The surface that the binder covered, on a CbrC family protein from Bacillota, was made mostly of loops, with aromatic side chains lying among charged and polar ones. The binder was a helical minibinder of 63 residues that faced this surface with its second and third helices.

Target sequence: MNIEEFKYFSNPIKNAEITDVKCQSCGSNENCLEGEYFDCGDDVVSVCLECLSKGKITVKIPDFIKNRIVNHLKETRYVKNDNQPEERADSLIDELSKNPPVPWIQYNDWPVCCGDFGRYLGEWGKDEIIKQAPDGNGKNYIISILDDFSRSKIDNVDYFWNDIGRNTAVFVFECINCSKYIAICQSY

Starting binder sequence: MSEETFRELIEELRERFGLNEDRYEKFVNAATELWRFHPGLSYEEFEERFNNIARKILKKFPQ

A model of the two together, with the target as the first chain:
Amino acid sequence: MNIEEFKYFSNPIKNAEITDVKCQSCGSNENCLEGEYFDCGDDVVSVCLECLSKGKITVKIPDFIKNRIVNHLKETRYVKNDNQPEERADSLIDELSKNPPVPWIQYNDWPVCCGDFGRYLGEWGKDEIIKQAPDGNGKNYIISILDDFSRSKIDNVDYFWNDIGRNTAVFVFECINCSKYIAICQSY
Amino acid sequence: MSEETFRELIEELRERFGLNEDRYEKFVNAATELWRFHPGLSYEEFEERFNNIARKILKKFPQ
Repeated sequence: MNIEEFKYFSNPIKNAEITDVKCQSCGSNENCLEGEYFDCGDDVVSVCLECLSKGKITVKIPDFIKNRIVNHLKETRYVKNDNQPEERADSLIDELSKNPPVPWIQYNDWPVCCGDFGRYLGEWGKDEIIKQAPDGNGKNYIISILDDFSRSKIDNVDYFWNDIGRNTAVFVFECINCSKYIAICQSY
Repeated sequence: MSEETFRELIEELRERFGLNEDRYEKFVNAATELWRFHPGLSYEEFEERFNNIARKILKKFPQ
């Protein structure tokens, strides 16, 4: 069985919130995503991966995320001189809206890097973080890949580390252009 | 949204979802962060997002 490939979202069967409610675009009962962020109002609670990838029903992208990519493109050197950053941002936002939503706890906090949105890899627990750490020091490693805002929220690194997988979720992204990892944390 | 209105809405949602003390603490923590960092949302937008937070809490931490 072929799974739809998404530019910004890895392994959607594992990483997205799956529902048994049939797709409200095509009626399929396979690979349907649960979500309240679809751009068809509150009545749409299920869209299958195929319909999402084709843009039949899209994910609503918040204005502050749209502003984030616009501002990022204005500040970086990846935009060609003859391209307007707003036009490129519109294209990237359109593509992002056809990707599964990350199961954010509080709000959409999609990171940007090297002129693009990050590619979601999944929610990492302590075991995965330790496995990914080059020296096996998961605590130091996760701090080094947190985005600036997530890092700024941490008062006590030991408490943060111990709370991963309990009240704190760590959402990990990969930069499409430079392959660096970017982690976002949100808590209950 | 004013702090008074925020507290009233949070308490209404506690009752609506039947959150016990532990789940209410989690709800208040997450809702407070959203309220602080997104002050431009409408009452309806805050209510919708707070409802989503409460549902996620009950799904992850069943009572």

All structures and binding outcomes here were computed, and none was measured. Each candidate was made by substitution in the reference, meaning the best binder so far, and was then compared with it. The starting design was the first reference.

## Candidate 1: F37H

F37H replaced a phenylalanine on binder helix 2 that rested against the target's Phe149. The histidine form was predicted to perform far worse than the reference. It could not be placed reliably on the target, so its contacts were unknown. Histidine is smaller and more polar than phenylalanine, and probably made a poor partner for a nonpolar ring.

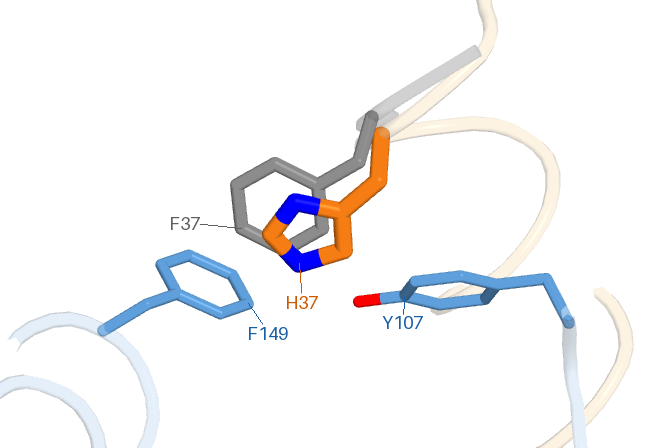
F37H laid onto the reference pose near target Tyr107 and Phe149, with the old side chain gray, the new one orange and target residues blue. Each close-up shows one of several predicted models, with close polar atoms joined by dashes; the text counts only contacts that most of the models share.

## Candidate 2: R55Y and K60I

R55Y and K60I changed helix 3, where Arg55 formed a salt bridge with target Glu36, and Lys60 hydrogen-bonded to the backbone of target Arg166 while lying against target Tyr188. The model suggested that the pair left affinity far lower than before. No dependable binding arrangement emerged. Removing positive charges beside an acidic surface was a plausible cause, though the substitutions could not be judged separately.

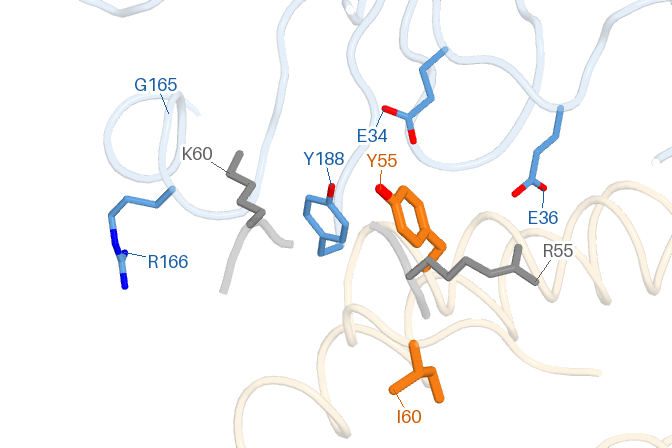
R55Y and K60I laid onto the reference pose, with target Glu34, Glu36, Gly165, Arg166 and Tyr188.

## Candidate 3: F37L and K60R

F37L replaced the ring that met target Phe149, and K60R replaced the lysine that reached target Arg166 and Tyr188. This variant was expected to bind much less avidly than the reference, and its position on the target was uncertain. Leucine preserved hydrophobicity and arginine preserved charge, so side-chain shape probably mattered at one or both sites.

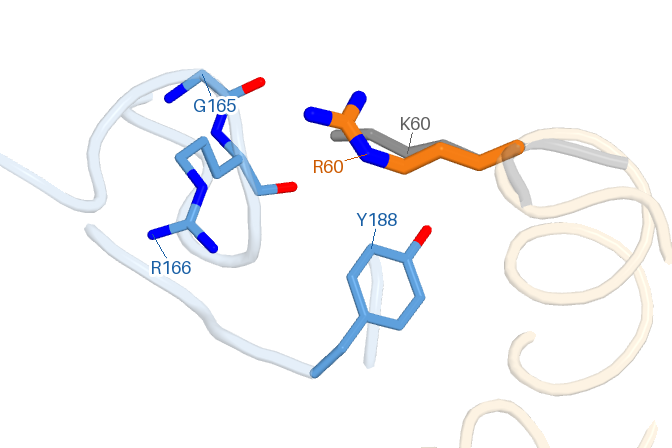
K60R laid onto the reference pose, with target Gly165, Arg166 and Tyr188.

## Candidate 4: A30L and N52S

A30L enlarged a helix 2 alanine tucked against target Gln106 and Tyr188, while N52S shortened a helix 3 asparagine that hydrogen-bonded to target Glu36. Placed in the reference, they shifted predicted binding very unfavorably. No new contacts could be assigned with confidence. Leucine may have been too bulky for its space, or serine too short to reach its partner.

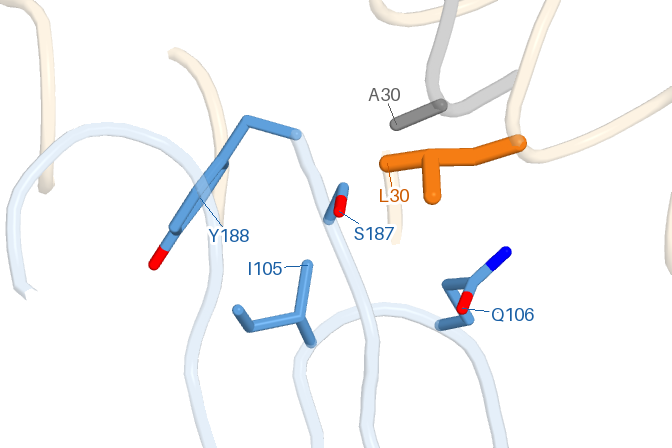
A30L with target Ile105, Gln106, Ser187 and Tyr188.

## Candidate 5: E48K and R49Y

E48K and R49Y altered neighbours on helix 3. Binder Glu48 sat near the like charge of target Asp42, and binder Arg49 only grazed target Tyr37, Pro62, Gln106, Tyr107 and Asn108. As a result of the pair, a great deal of predicted affinity was gained, and this candidate became the reference.

Lys48 hydrogen-bonded to the backbone of target Glu36. Tyr49 settled against target Tyr37, Tyr107 and Asn108, with a hydrogen bond to the last. Elsewhere, binder Leu41 met target Phe64, binder Asn52 moved its hydrogen bond from target Glu36 to Tyr37, and binder Lys56 bonded to the backbone of target Pro103. Relieving charge repulsion and filling an aromatic patch could both have helped, but their shares were not separated.

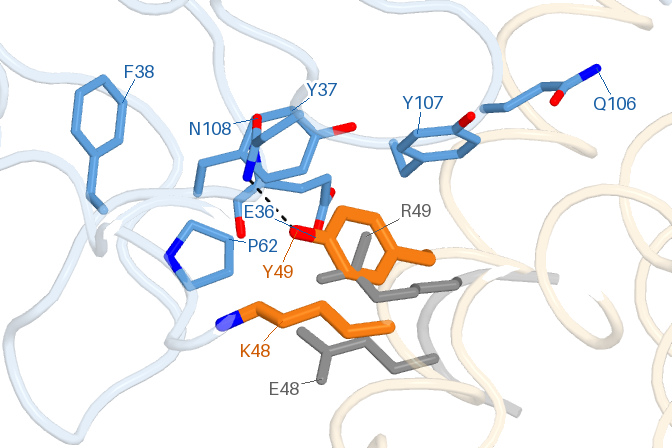
R49Y and E48K with target Glu36, Tyr37, Pro62, Gln106, Tyr107 and Asn108.

## Candidate 6: E21D

E21D shortened an acidic side chain on helix 2 that had no lasting contact with the target. Modelled in the complex, the variant was seemingly no different as a binder and was not kept. Asp21 also stayed clear of the target, and retaining the charge away from the interface presumably disturbed little.

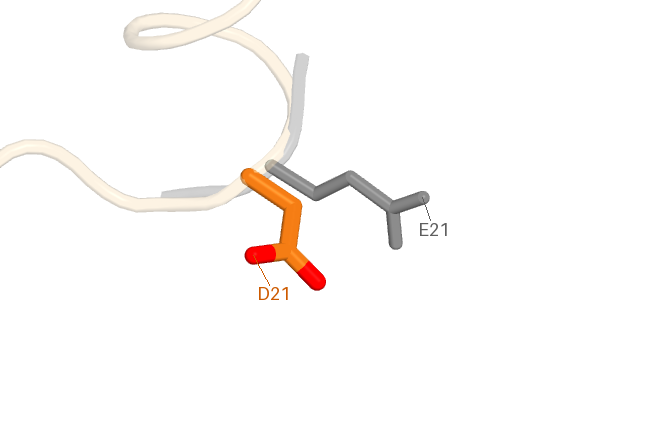
E21D, with no target residue near enough to be drawn.

## Candidate 7: K48L and K56I

K48L and K56I exchanged helix 3 lysines for hydrophobic residues. Lys48 had bonded to the backbone of target Glu36. Lys56 had paired with target Glu17, bonded to the backbone of target Pro103 and lain along target Trp104, Ile105 and Tyr188. This form was predicted to perform worse than the reference.

Leu48 still touched target Glu36, and Ile56 touched target Ile105 and Tyr188, but neither side chain could make polar bonds. Binder Arg55 picked up target Glu17, while binder Tyr49 lost its packing against target Asn108. Nonpolar contact apparently did not make up for the lost amino groups.

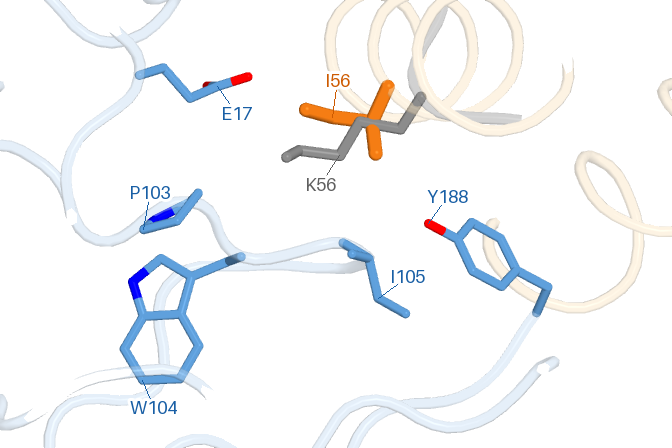
K56I with target Glu17, Pro103, Trp104, Ile105 and Tyr188.

## Candidate 8: I57W and K60Y

I57W and K60Y put aromatic rings near the end of helix 3. Both original residues leaned on target Tyr188, and in this reference Lys60 also bonded to the backbone of target Gly165. The model suggested much lower affinity than before and gave no trustworthy placement. The rings may have crowded the target's tyrosine, and losing the lysine's hydrogen bond may have added to the cost.

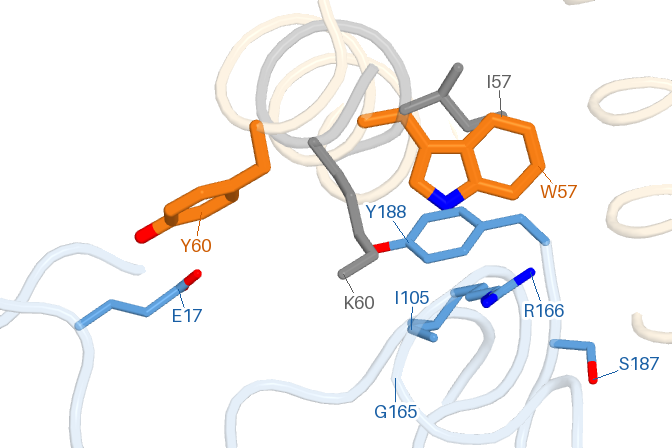
K60Y and I57W laid onto the reference pose, with target Glu17, Ile105, Gly165, Arg166, Ser187 and Tyr188.

## Candidate 9: H38W and K59N

H38W enlarged a binder loop residue that lay against target Phe64 and Tyr107. K59N removed a helix 3 charge that only brushed target Glu17 and Glu34. The variant was expected to bind far less avidly than the reference.

Trp38 kept the same partners, Asn59 made no stable contact, and binder Arg55 gained a salt bridge with target Glu17 and packing against target Glu34. These contacts did not explain so large a loss, although ring fit or weaker attraction to the glutamates could have contributed.

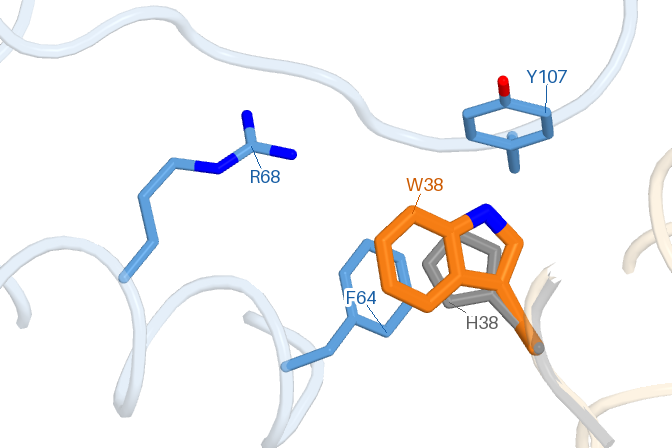
H38W with target Phe64, Arg68 and Tyr107.

## Candidate 10: L34G

L34G removed a helix 2 side chain that rested on target Tyr107. Placed in the reference, it left predicted binding about where it was, and it was not carried forward.

Gly34 scarcely reached target Gln106 and Tyr107. Binder Ala30 lost contact with target Tyr188 and binder Glu33 with target Gln106, whereas binder Arg55 gained polar bonds to target Glu17 and Tyr37. Either the leucine contributed little, or the gains offset the losses.

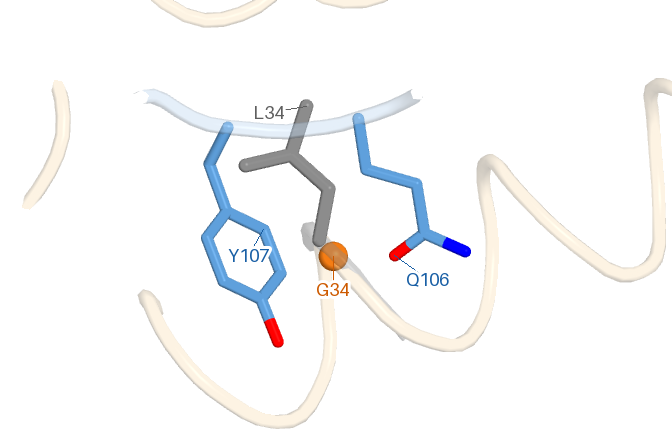
L34G with target Gln106 and Tyr107.

## Candidate 11: H38V and K59M

H38V replaced the loop histidine beside target Phe64 and Tyr107, and K59M replaced the lysine at the fringe of target Glu17 and Glu34. As a result, much computed affinity was lost.

Val38 still met both aromatic residues, and Met59 had no persistent partner. Packing was lost between binder Asn52 and target Glu36, and between binder Lys56 and target Ile105. Together with candidate 9, this suggested that the histidine's fit, the lysine's charge or both mattered more than their contacts implied.

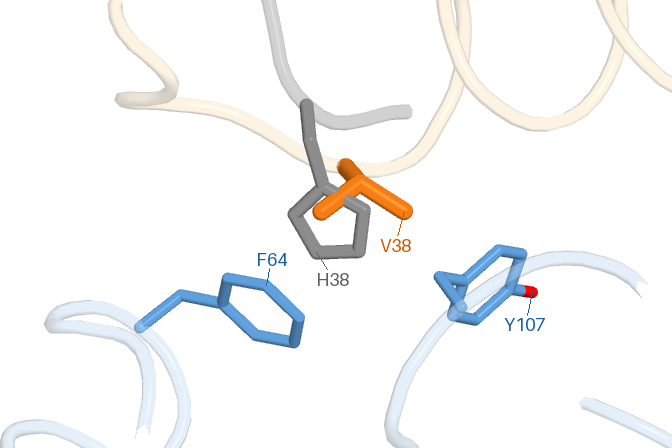
H38V with target Phe64 and Tyr107.

## Candidate 12: L41I and I53V

L41I moved the branch point of a loop side chain touching target Phe64, and I53V trimmed a helix 3 residue touching target Gln106. Modelled with the target, the variant was seemingly a much weaker binder, with no well-defined way of docking. Such conservative substitutions may have spoiled a close fit, either at the interface or within the binder itself.

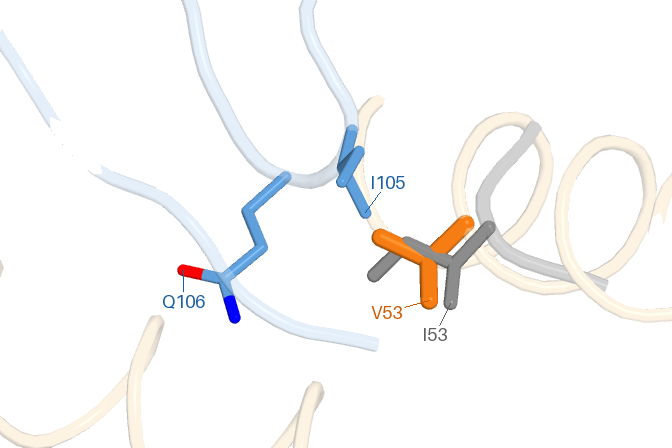
I53V with target Ile105 and Gln106.

## Candidate 13: I53W

I53W put a large ring in place of the isoleucine that contacted target Gln106. The tryptophan form was predicted to perform far worse than the reference.

Trp53 lay against target Ile105 and Gln106 and bonded to the backbone of target Ser187. Binder Arg23 gained hydrogen bonds to target Asn167 and Tyr188, and binder Glu45 touched the target's Lys60. However, binder Lys26 lost its bond to target Asn167, and binder Ala30 came away from target Gln106 and Tyr188. The ring probably displaced helix 2, so that new contacts accompanied a poorer overall fit.

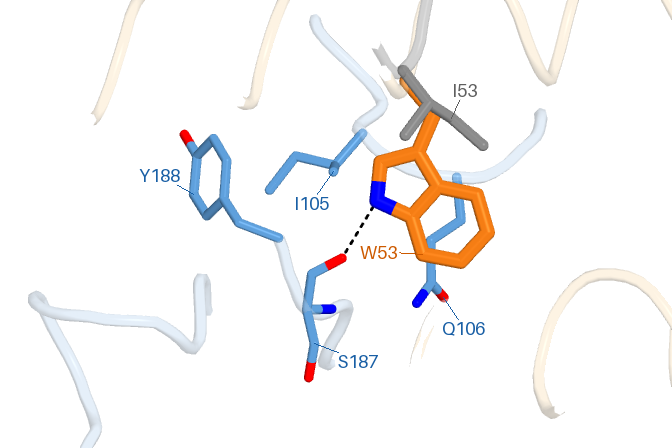
I53W with target Ile105, Gln106, Ser187 and Tyr188.

## Candidate 14: K59P

K59P changed only the helix 3 lysine that lightly touched target Glu17 and Glu34. The model suggested that affinity ended far lower than before, and it found no convincing bound arrangement. Proline lacks the backbone hydrogen needed for helical bonding and may have distorted the helix end. Loss of charge, shared with the asparagine and methionine variants, was another possible cause.

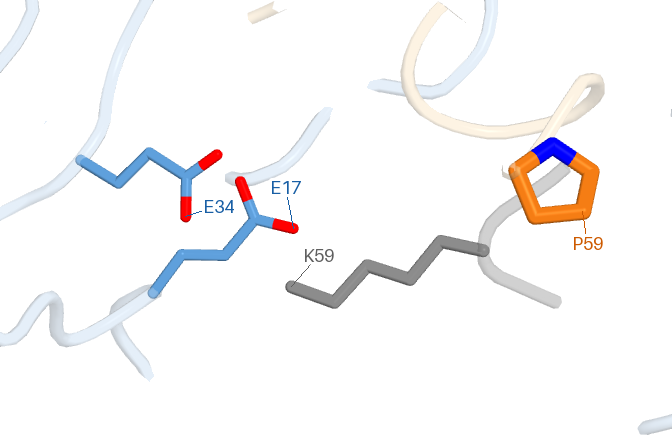
K59P laid onto the reference pose, with target Glu17 and Glu34.

## Candidate 15: N29R

N29R replaced a helix 2 asparagine that touched target Tyr188 and hydrogen-bonded to its backbone. The variant was expected to bind about as well as the reference, which was retained.

Arg29 made only glancing contact with that tyrosine. Binder Arg55 switched its salt bridge from target Glu36 to Glu17, and binder Lys56 left target Trp104. The asparagine's hydrogen bond therefore seemed dispensable.

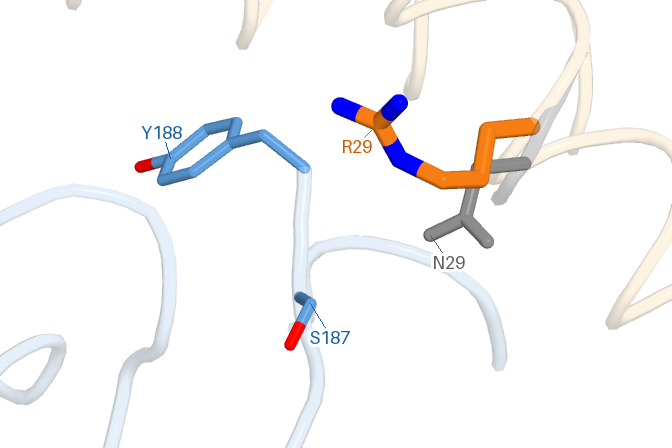
N29R with target Ser187 and Tyr188.

## Candidate 16: R7D

R7D reversed a charge on helix 1, where Arg7 had no sustained contact with the target. Placed in the reference, it shifted predicted binding favorably, and this candidate became the new reference.

Asp7 made no sustained contact either. Binder Lys48 gained a salt bridge with target Asp42, and binder Phe37 met target Lys153, which lost its salt bridge with binder Glu33. The contacts offered no direct explanation, so the effect was presumably indirect, perhaps through the binder's charge balance or helix packing.

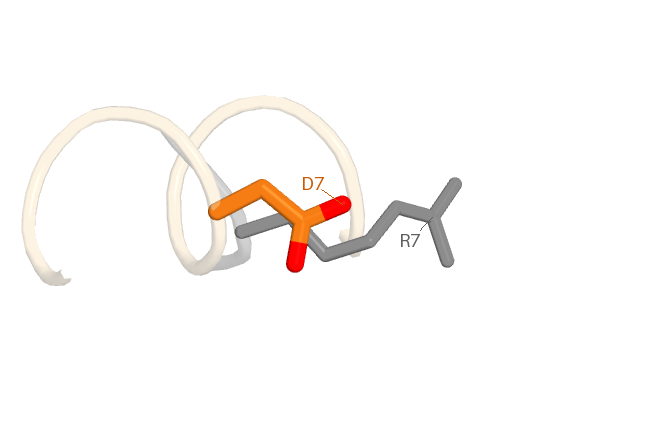
R7D, with no target residue within drawing distance.

## What the target wanted from a binder

The best design overall was candidate 16, which carried R7D, E48K and R49Y. It was predicted to bind far better than the start, and its interface was modelled with confidence.

Final binder sequence: MSEETFDELIEELRERFGLNEDRYEKFVNAATELWRFHPGLSYEEFEKYFNNIARKILKKFPQ

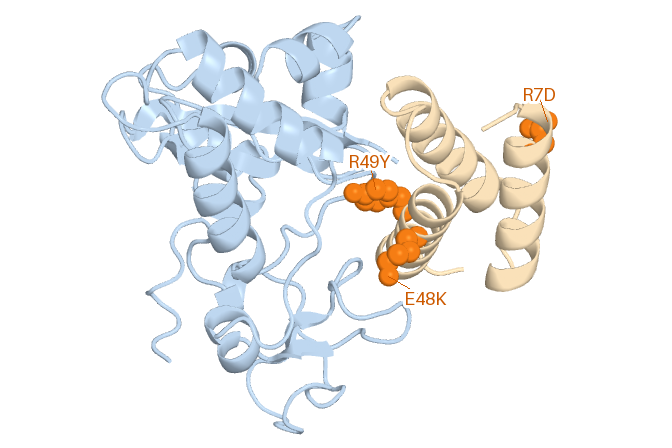
The whole final complex, with the target pale blue, the binder pale orange and the R7D, E48K and R49Y side chains as orange spheres.

The predictions favored a positively charged helix 3 facing the target's acidic residues. Binder Lys48 paired with target Asp42, binder Arg55 and Lys59 with target Glu17 and Glu34, and binder Lys56 with target Glu17. Binder Lys56 and Lys60 also bonded to the target's backbone. Away from the interface, aspartate was preferred to arginine at binder position 7.

They also favored closely fitted contact with the target's aromatic residues: tyrosine at binder position 49, introduced along with Lys48, against target Tyr37 and Tyr107; phenylalanine at binder position 37 against target Phe149; and binder His38 and Leu41 against target Phe64. Around target Gln106 and Tyr188, the favored binder kept a small alanine at 30 and isoleucines at 53 and 57. Several of these preferences rested on paired substitutions and so were less certain. Binder positions 21, 29 and 34 tolerated the changes tried.

The changes to avoid, according to the predictions, were histidine at binder position 37, tryptophan at 53 and proline at 59, and probably also added bulk beside target Tyr188, an acidic residue near target Asp42 and the removal of the helix 3 positive charges that lined the final interface.